Substitutions in a minibinder against a Methylobacterium DUF995 domain-containing protein

The starting design was an 82-residue helical minibinder that rested its first helix against loops and strands of the target, a DUF995 domain-containing protein from Methylobacterium.

Target sequence: MGTGRRAAAVTLLVLASGSAPTGEAFRQLTASEIRARLVGKEVTDDVHWAYRFEPGGRLHVVSLGRARDARWRIDGNGLCLEADCCVQVWMVGNRVEFRRSDGTLPDEGVLQAPARRP

Starting design: GERRSESDFESEEEYELYFAFWQRLRLLARENGEAEAFRRKATARTMLAAFRVFVRLLEELGDFSDEAQERVAREVYRELMQ

Folding the sequences together gives this model.
């Protein structure tokens, strides 16, 4: 009687969770999700910066109109960009936040197809 | 292809000053609950214009200290967001 109802309650929790509006909540990506979502794509704020994630750990960076080549790598569930700058990747839809553990403002951007080169 | 549009800074110091200025405005927007409105108003054109005003005001003061930058950034932010 008592314990069998907890299994039913767990089922109800799954059903109830389907009614929540989750489209606006950011979720942290795992290592495999970072690879699946970002490689071959670009994250940009459309104004100041863009990061294009290429296979093999190559990173093309544009920041305030200056372009450079750098590297990216996955470490645990973190994404390390350039030298020792490692971030958590949080997403909702195509909106991206690169969050740091030091409490600084996250970089905020959108995931999109990479810009075509001239 | 339209993302950076304006980035012709003449020196590394000017580049770093712009970056710090931009972060100050992002903080102000969050503090005032205006992050969405700021994102819409902060285009490449308006940010460059705002930065030019910011630099001009600091030059007129003869003061580039963090305290002066914070005060002037608040003035520029208010103008941008009005």
């Amino acid at each position: 009687m008592g314990t069998g109802r907890r299994a039913a309650a767990v089922t109800l929790l799954v059903l109830a969770s389907g009614s929540a509006p989750t489209g606006e909540a950011f979720r942290q990506l795992t290592a495999s999700e970072i690879r699946a979502r970002l490689v071959g794509k670009e994250v940009t704020d459309d104004v100041h910066w863009a990061y294009r994630f290429e296979p093999g750990g190559r990173l093309h960076v544009v920041s305030l109109g200056r372009a450079r080549d750098a590297r990216w790598r996955i470490d645990g569930n973190g994404l390390c960009l350039e030298a020792d700058c490692c971030v958590q990747v949080w997403m909702v839809g195509n909106r991206v936040e690169f969050r740091r553990s030091d409490g600084t403002l996250p970089d905020e951007g959108v995931l999109q197809a990479p810009a075509r080169r001239p | 292809g339209e993302r950076r549009s304006e980035s012709d800074f003449e020196s590394e110091e000017e580049y770093e000053l712009y970056f710090a200025f931009w972060q100050r405005l992002r903080l102000l927007a969050r503090e005032n609950g205006e992050a969405e409105a700021f994102r819409r108003k902060a285009t490449a054109r308006t940010m460059l214009a705002a930065f030019r005003v910011f630099v001009r005001l600091l030059e007129e003061l003869g003061d580039f200290s963090d305290e002066a930058q914070e005060r002037v950034a608040r003035e520029v932010y208010r103008e941008l967001m009005q």

Along that helix, binder Glu12 formed a salt bridge with target Arg66, while Tyr15, Tyr18 and Trp22 together covered target His48, Trp49, Leu64 and Arg66. Further on, binder Arg26, Leu27 and Arg30 gathered around target Leu105. All structures and binding changes described here were computational predictions, not experimental observations. Each variant was made from the best design so far, termed the parent sequence.

(1) The R26Y variant was predicted to perform far worse than the parent sequence. Arg26 had lain against target Leu105, hydrogen-bonded to the backbone of Pro106 and paired with Glu108. Tyrosine probably could not reproduce this combination, and the variant could not be placed reliably.

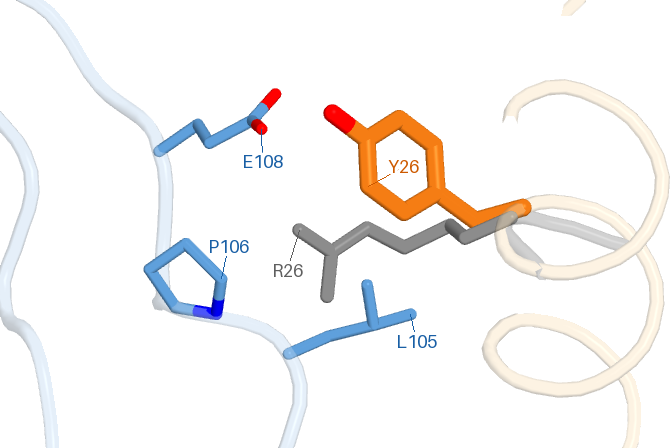
R26Y overlaid on the earlier pose, with the old side chain gray, the new one orange, and target Leu105, Pro106 and Glu108 blue. Each close-up shows one of several predicted models, with close polar atoms joined by dashes; the text follows the consensus of the predictions, so the two can differ.

(2) R26V made predicted binding much weaker. Again no dependable pose emerged. Valine is nonpolar and presumably too short to reach the partners of arginine.

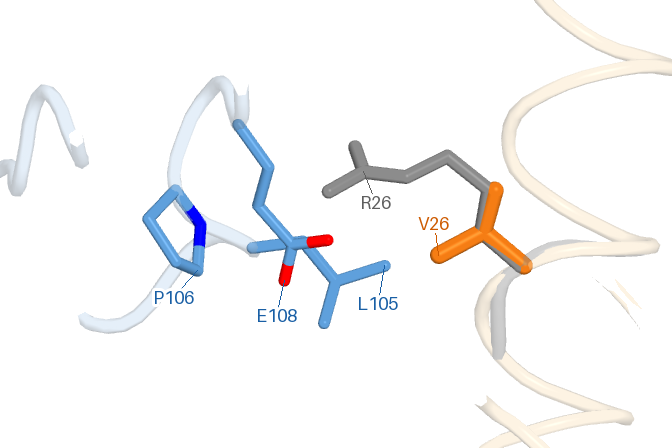
R26V overlaid on the earlier pose beside target Leu105, Pro106 and Glu108.

(3) According to the structural model, M47Q greatly decreased binding. Met47, in helix 3, had only grazed target His48, so its contacts did not explain why the variant lacked a reliable pose. Polar glutamine may have disturbed the binder's own packing.

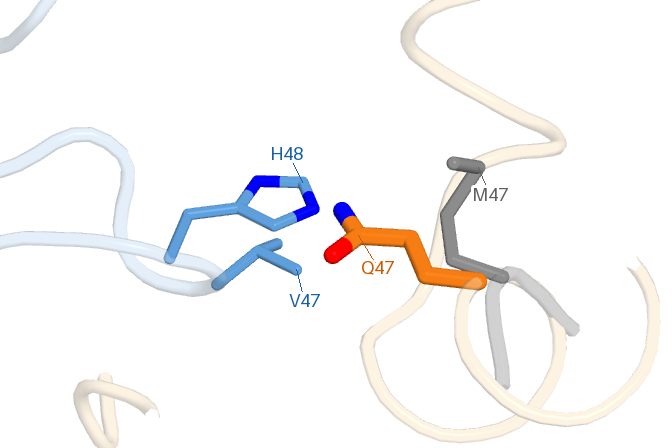
M47Q overlaid on the earlier pose near target Val47 and His48.

(4) The S5Q variant's affinity was estimated to be higher than that of the parent sequence. Ser5, in the N-terminal loop, had made no lasting contact, whereas the Gln5 backbone hydrogen-bonded to that of target Val47. Glutamine may therefore have acted through the shape of the loop. S5Q was retained.

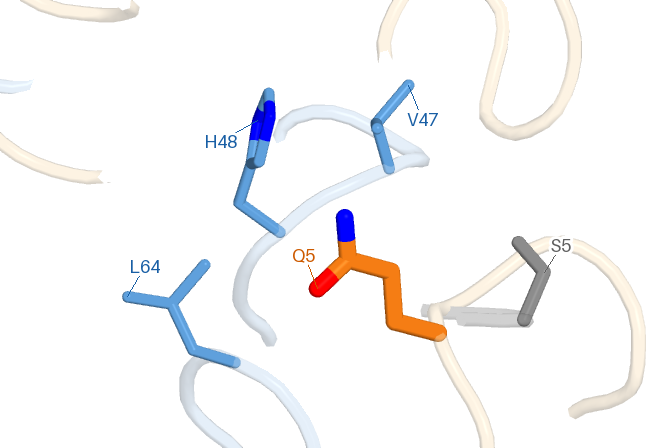
S5Q with target Val47, His48 and Leu64.

(5) Swapping in W22Y/R26K was expected to leave a much weaker binder. Trp22 had rested on target His48 and Trp49, and Arg26 had engaged target Leu105 and Pro106, but the variant had no trustworthy placement. A smaller ring, the loss of arginine's hydrogen-bonding geometry, or both could have been responsible.

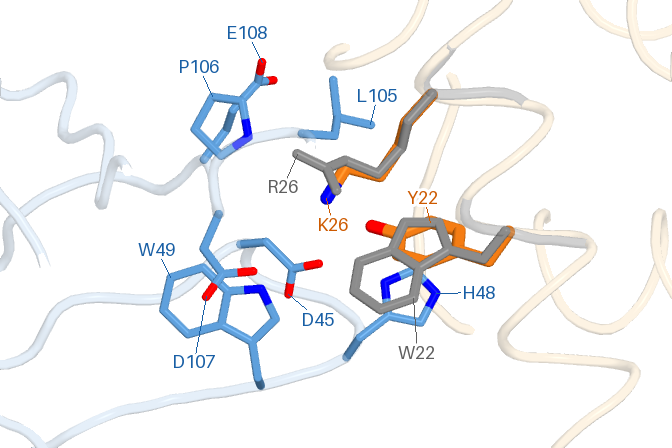
W22Y/R26K overlaid on the earlier pose near target His48, Trp49, Leu105 and Pro106.

(6) Against the target, the G1S/R3M variant was predicted to outperform the parent sequence. Position 1 made no stable contact in either form. Arg3 had only brushed target Asp46 and Val47, while Met3 packed against Val47 and Trp49, a surface suited to a flexible nonpolar chain. The pose shifted, adding salt bridges from binder Glu6 and Glu36 to target Arg66 and Arg95, respectively, and removing the Gln5 backbone bond and a bridge from binder Arg4 to target Glu42. Both substitutions were kept, their effects unseparated.

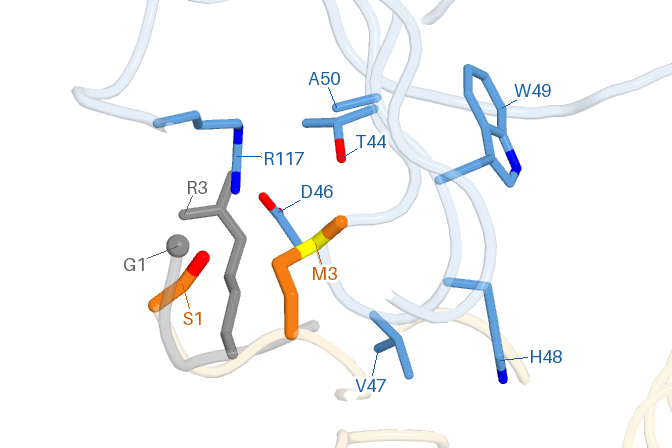
G1S/R3M with target Asp46, Val47, His48 and Trp49.

(7) F19L/R39W made modelled binding much weaker. Phe19 in helix 1 had contacted target Leu64, and Arg39 in helix 2 had sat near the similarly charged target Arg95. No reliable pose was obtained, and any relief of repulsion was apparently outweighed.

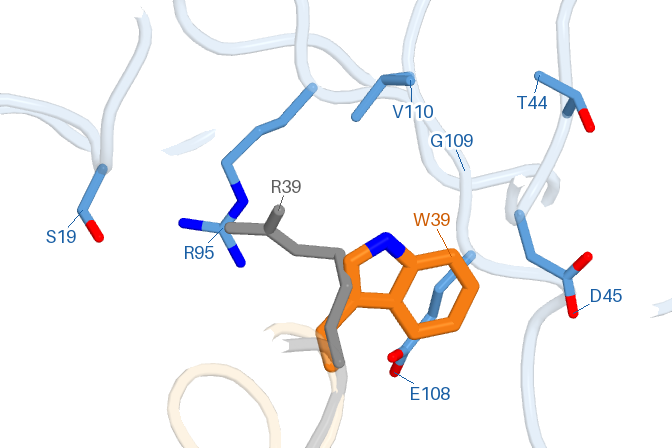
R39W overlaid on the earlier pose near target Asp45, Arg95 and Glu108.

(8) In the model, R4L/E6D increased binding. Leu4 kept the backbone hydrogen bond to target Val47, lost the one to Gly65, and packed against Val47 and His48 instead of Leu64. Asp6 preserved the salt bridge with target Arg66. Leucine plausibly suited the nonpolar Val47, although neither substitution was tested alone. Both were carried forward.

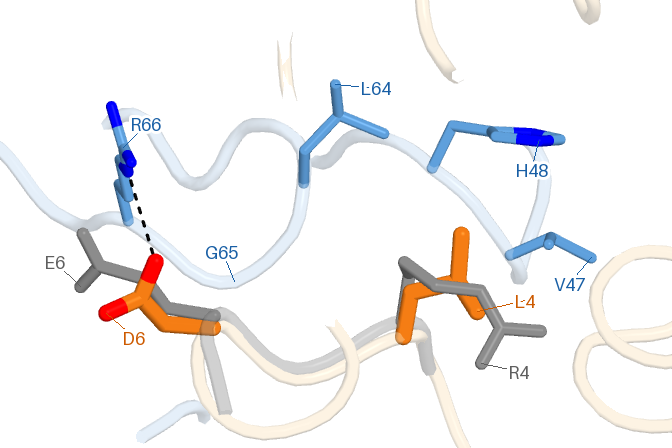
R4L/E6D, with the old binder overlaid on the new pose, near target Val47, His48, Leu64 and Arg66.

(9) The E16L/R26E variant's affinity was estimated to be lower than that of the parent sequence. Neither residue at position 16 engaged the target steadily. Glu26 lost the hydrogen bond to target Pro106 and scarcely reached Leu105, and its charge was probably ill suited to nearby Glu108. A new salt bridge from binder Arg39 to that glutamate did not compensate.

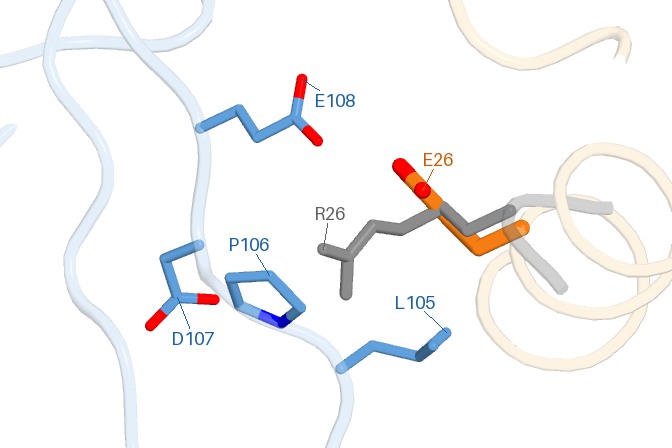
R26E with target Leu105, Pro106, Asp107 and Glu108.

(10) Swapping in E16K was predicted to leave about as good a binder. This helix 1 position still lacked a persistent target contact, which likely explained why charge reversal was tolerated. The parent sequence was unchanged.

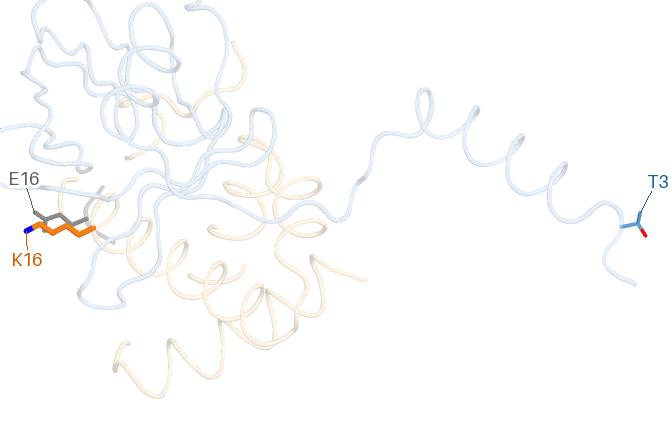
E16K with target Thr3.

(11) The D6W/R39W variant performed on par with the parent sequence in the model. Trp6 gave up the salt bridge to target Arg66 but still lay against it, adding packing and a backbone hydrogen bond with Leu64. Trp39 contacted target Asp45 and Glu108. These gains may have been offset by losses, including the bridge from binder Glu12 to target Arg66 and the contact of binder Trp22 with target Trp49. Neither substitution was kept. The tolerance of Trp39 here suggested, without proving, that F19L had harmed variant 7.

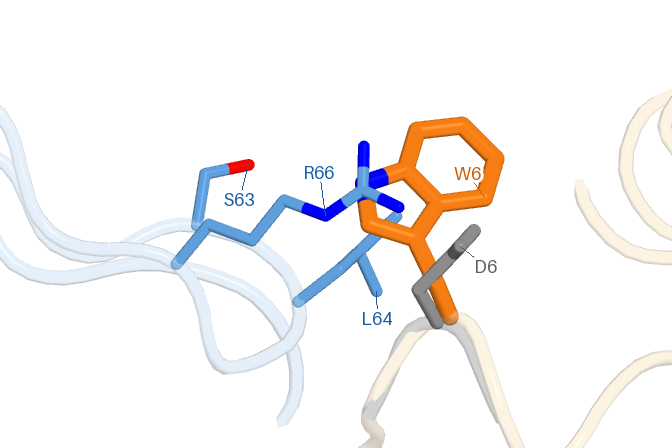
D6W, with the old binder overlaid on the new pose, near target Ser63, Leu64 and Arg66.

(12) D6E/Y15I made predicted binding stronger. The restored Glu6 held the salt bridge to target Arg66 and added packing and a backbone hydrogen bond with Leu64. Ile15 stayed against target Leu64 but lost tyrosine's contacts with Arg66 and the Ser63 backbone. Binder Met3 exchanged target Ala50 for Val62 and Leu64, and binder Phe19 reached target His48, while Leu4 left that histidine and Glu12 lost its salt bridge. The smaller residue at 15 and longer one at 6 may together have let the loop settle around Leu64. Both were retained.

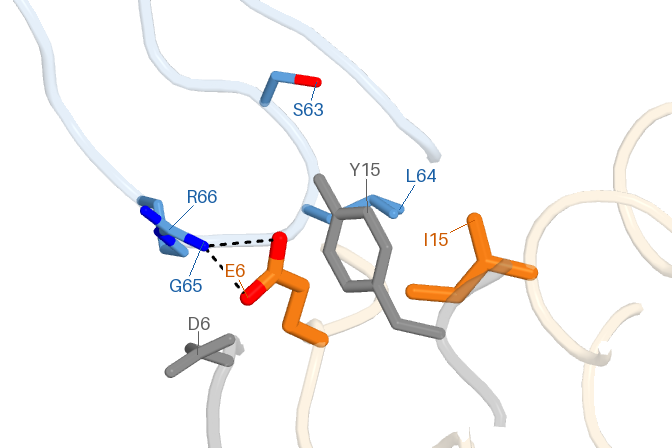
D6E/Y15I with target Ser63, Leu64, Gly65 and Arg66.

(13) According to the model, E2W left binding essentially unaffected. Like glutamate, tryptophan at this loop position only skimmed target Asp46, so its ring apparently found nothing to cover. It was not adopted.

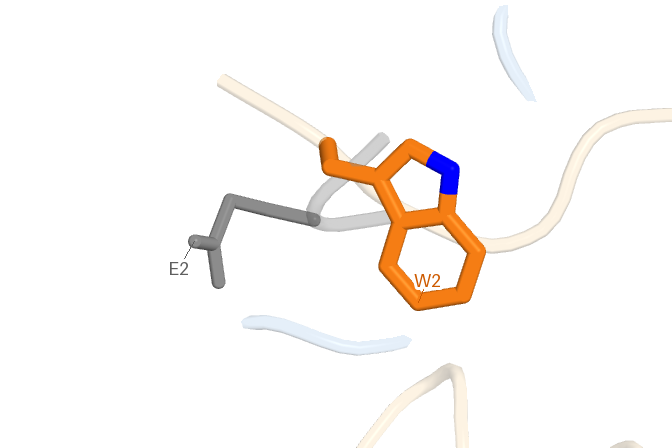
E2W, with no target residue near enough to be drawn.

(14) The E6R variant's affinity was estimated to be close to that of the parent sequence. Arg6 kept the backbone bond to target Leu64 and the packing against Leu64 and Arg66, but now faced a like charge. Those preserved contacts may have mattered more than the salt bridge, or a new bridge from binder Arg39 to target Glu108 may have compensated. Glu6 remained in the parent sequence.

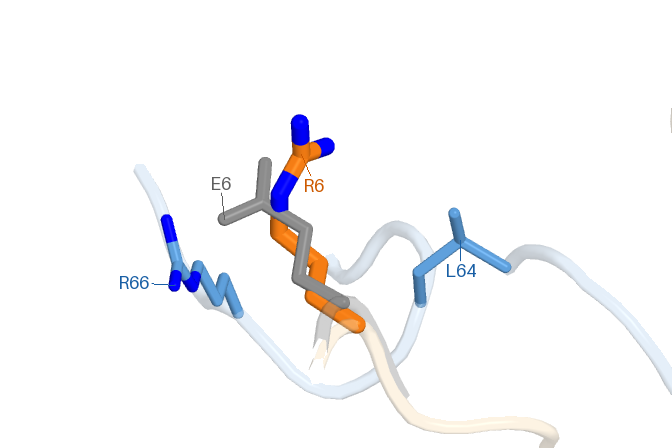
E6R with target Leu64 and Arg66.

(15) Introducing Y18F/R30G was expected to leave a far weaker binder. Tyr18 had packed against and hydrogen-bonded to target His48, and Arg30 had lain on target Leu105. Neither replacement held a contact, and binder Trp22 also slipped off His48. The missing hydroxyl, the missing side chain and glycine's tendency to loosen helices could all have contributed.

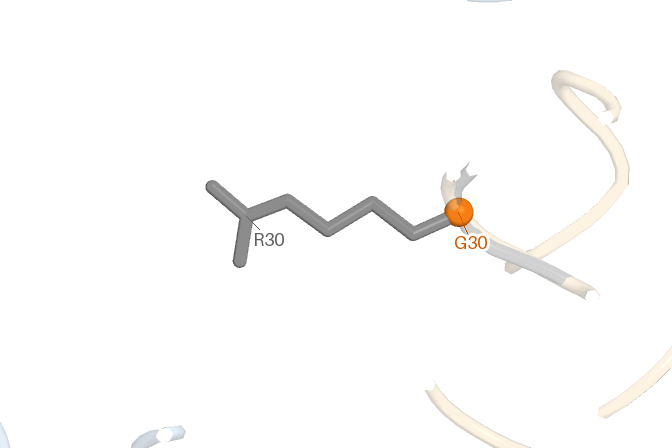
R30G, with the old binder overlaid on the new pose and no target residue near enough to be drawn.

(16) The Y18H/R26Y variant was predicted to perform far worse than the parent sequence. His18 maintained both interactions with target His48. In a shifted pose, Tyr26 left target Leu105 and Pro106 and hydrogen-bonded to Arg95 and Glu97. Binder Arg30 also lost target Leu105, and binder Met3 and Glu6 no longer packed against target Leu64. Given variant 1, R26Y was the likelier cause.

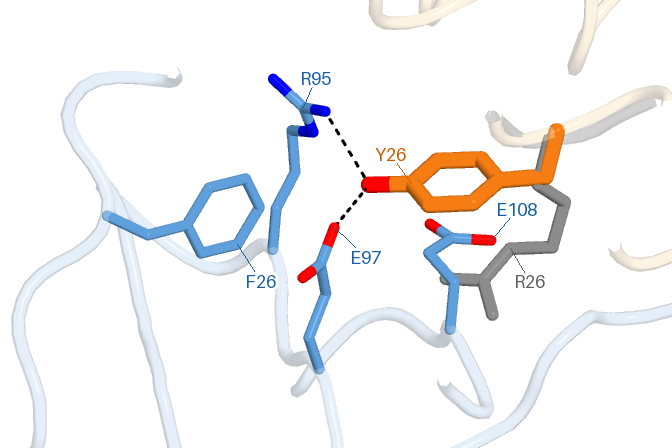
R26Y, with the old binder overlaid on the new pose, near target Arg95, Glu97 and Glu108.

The best design was variant 12, which differed from the start by G1S/R3M/R4L/S5Q/Y15I. It was predicted to bind far better than the starting design, with a confidently modelled interface.

Final design: SEMLQESDFESEEEIELYFAFWQRLRLLARENGEAEAFRRKATARTMLAAFRVFVRLLEELGDFSDEAQERVAREVYRELMQ

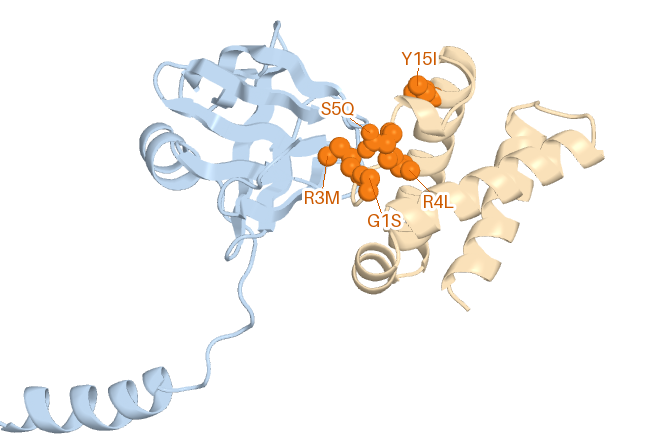
The final complex, with the target pale blue, the binder pale orange and the side chains that differ from the start as orange spheres.

Overall, the predictions favored arginine at binder position 26, where it could span target Leu105, the Pro106 backbone and, in some models, Glu108. Every variant carrying tyrosine, valine, lysine or glutamate there fared worse. They also favored keeping binder Tyr18, Phe19 and Trp22 around target His48, and binder Arg30 beside the untested Leu27 on target Leu105, although this evidence came from paired substitutions. Glutamine in place of binder Met47 was strongly disfavored despite little direct contact.

Every predicted gain involved the binder's N-terminal loop. The preferred arrangement had nonpolar residues at 3 and 4 against target Val47, and backbone hydrogen bonds to target Val47, Leu64 and Gly65. It also had a compact hydrophobic residue at helix position 15 and, at 6, a side chain of either charge long enough to lie across target Leu64 and Arg66. The substitutions tried at peripheral positions 2 and 16 offered no predicted benefit.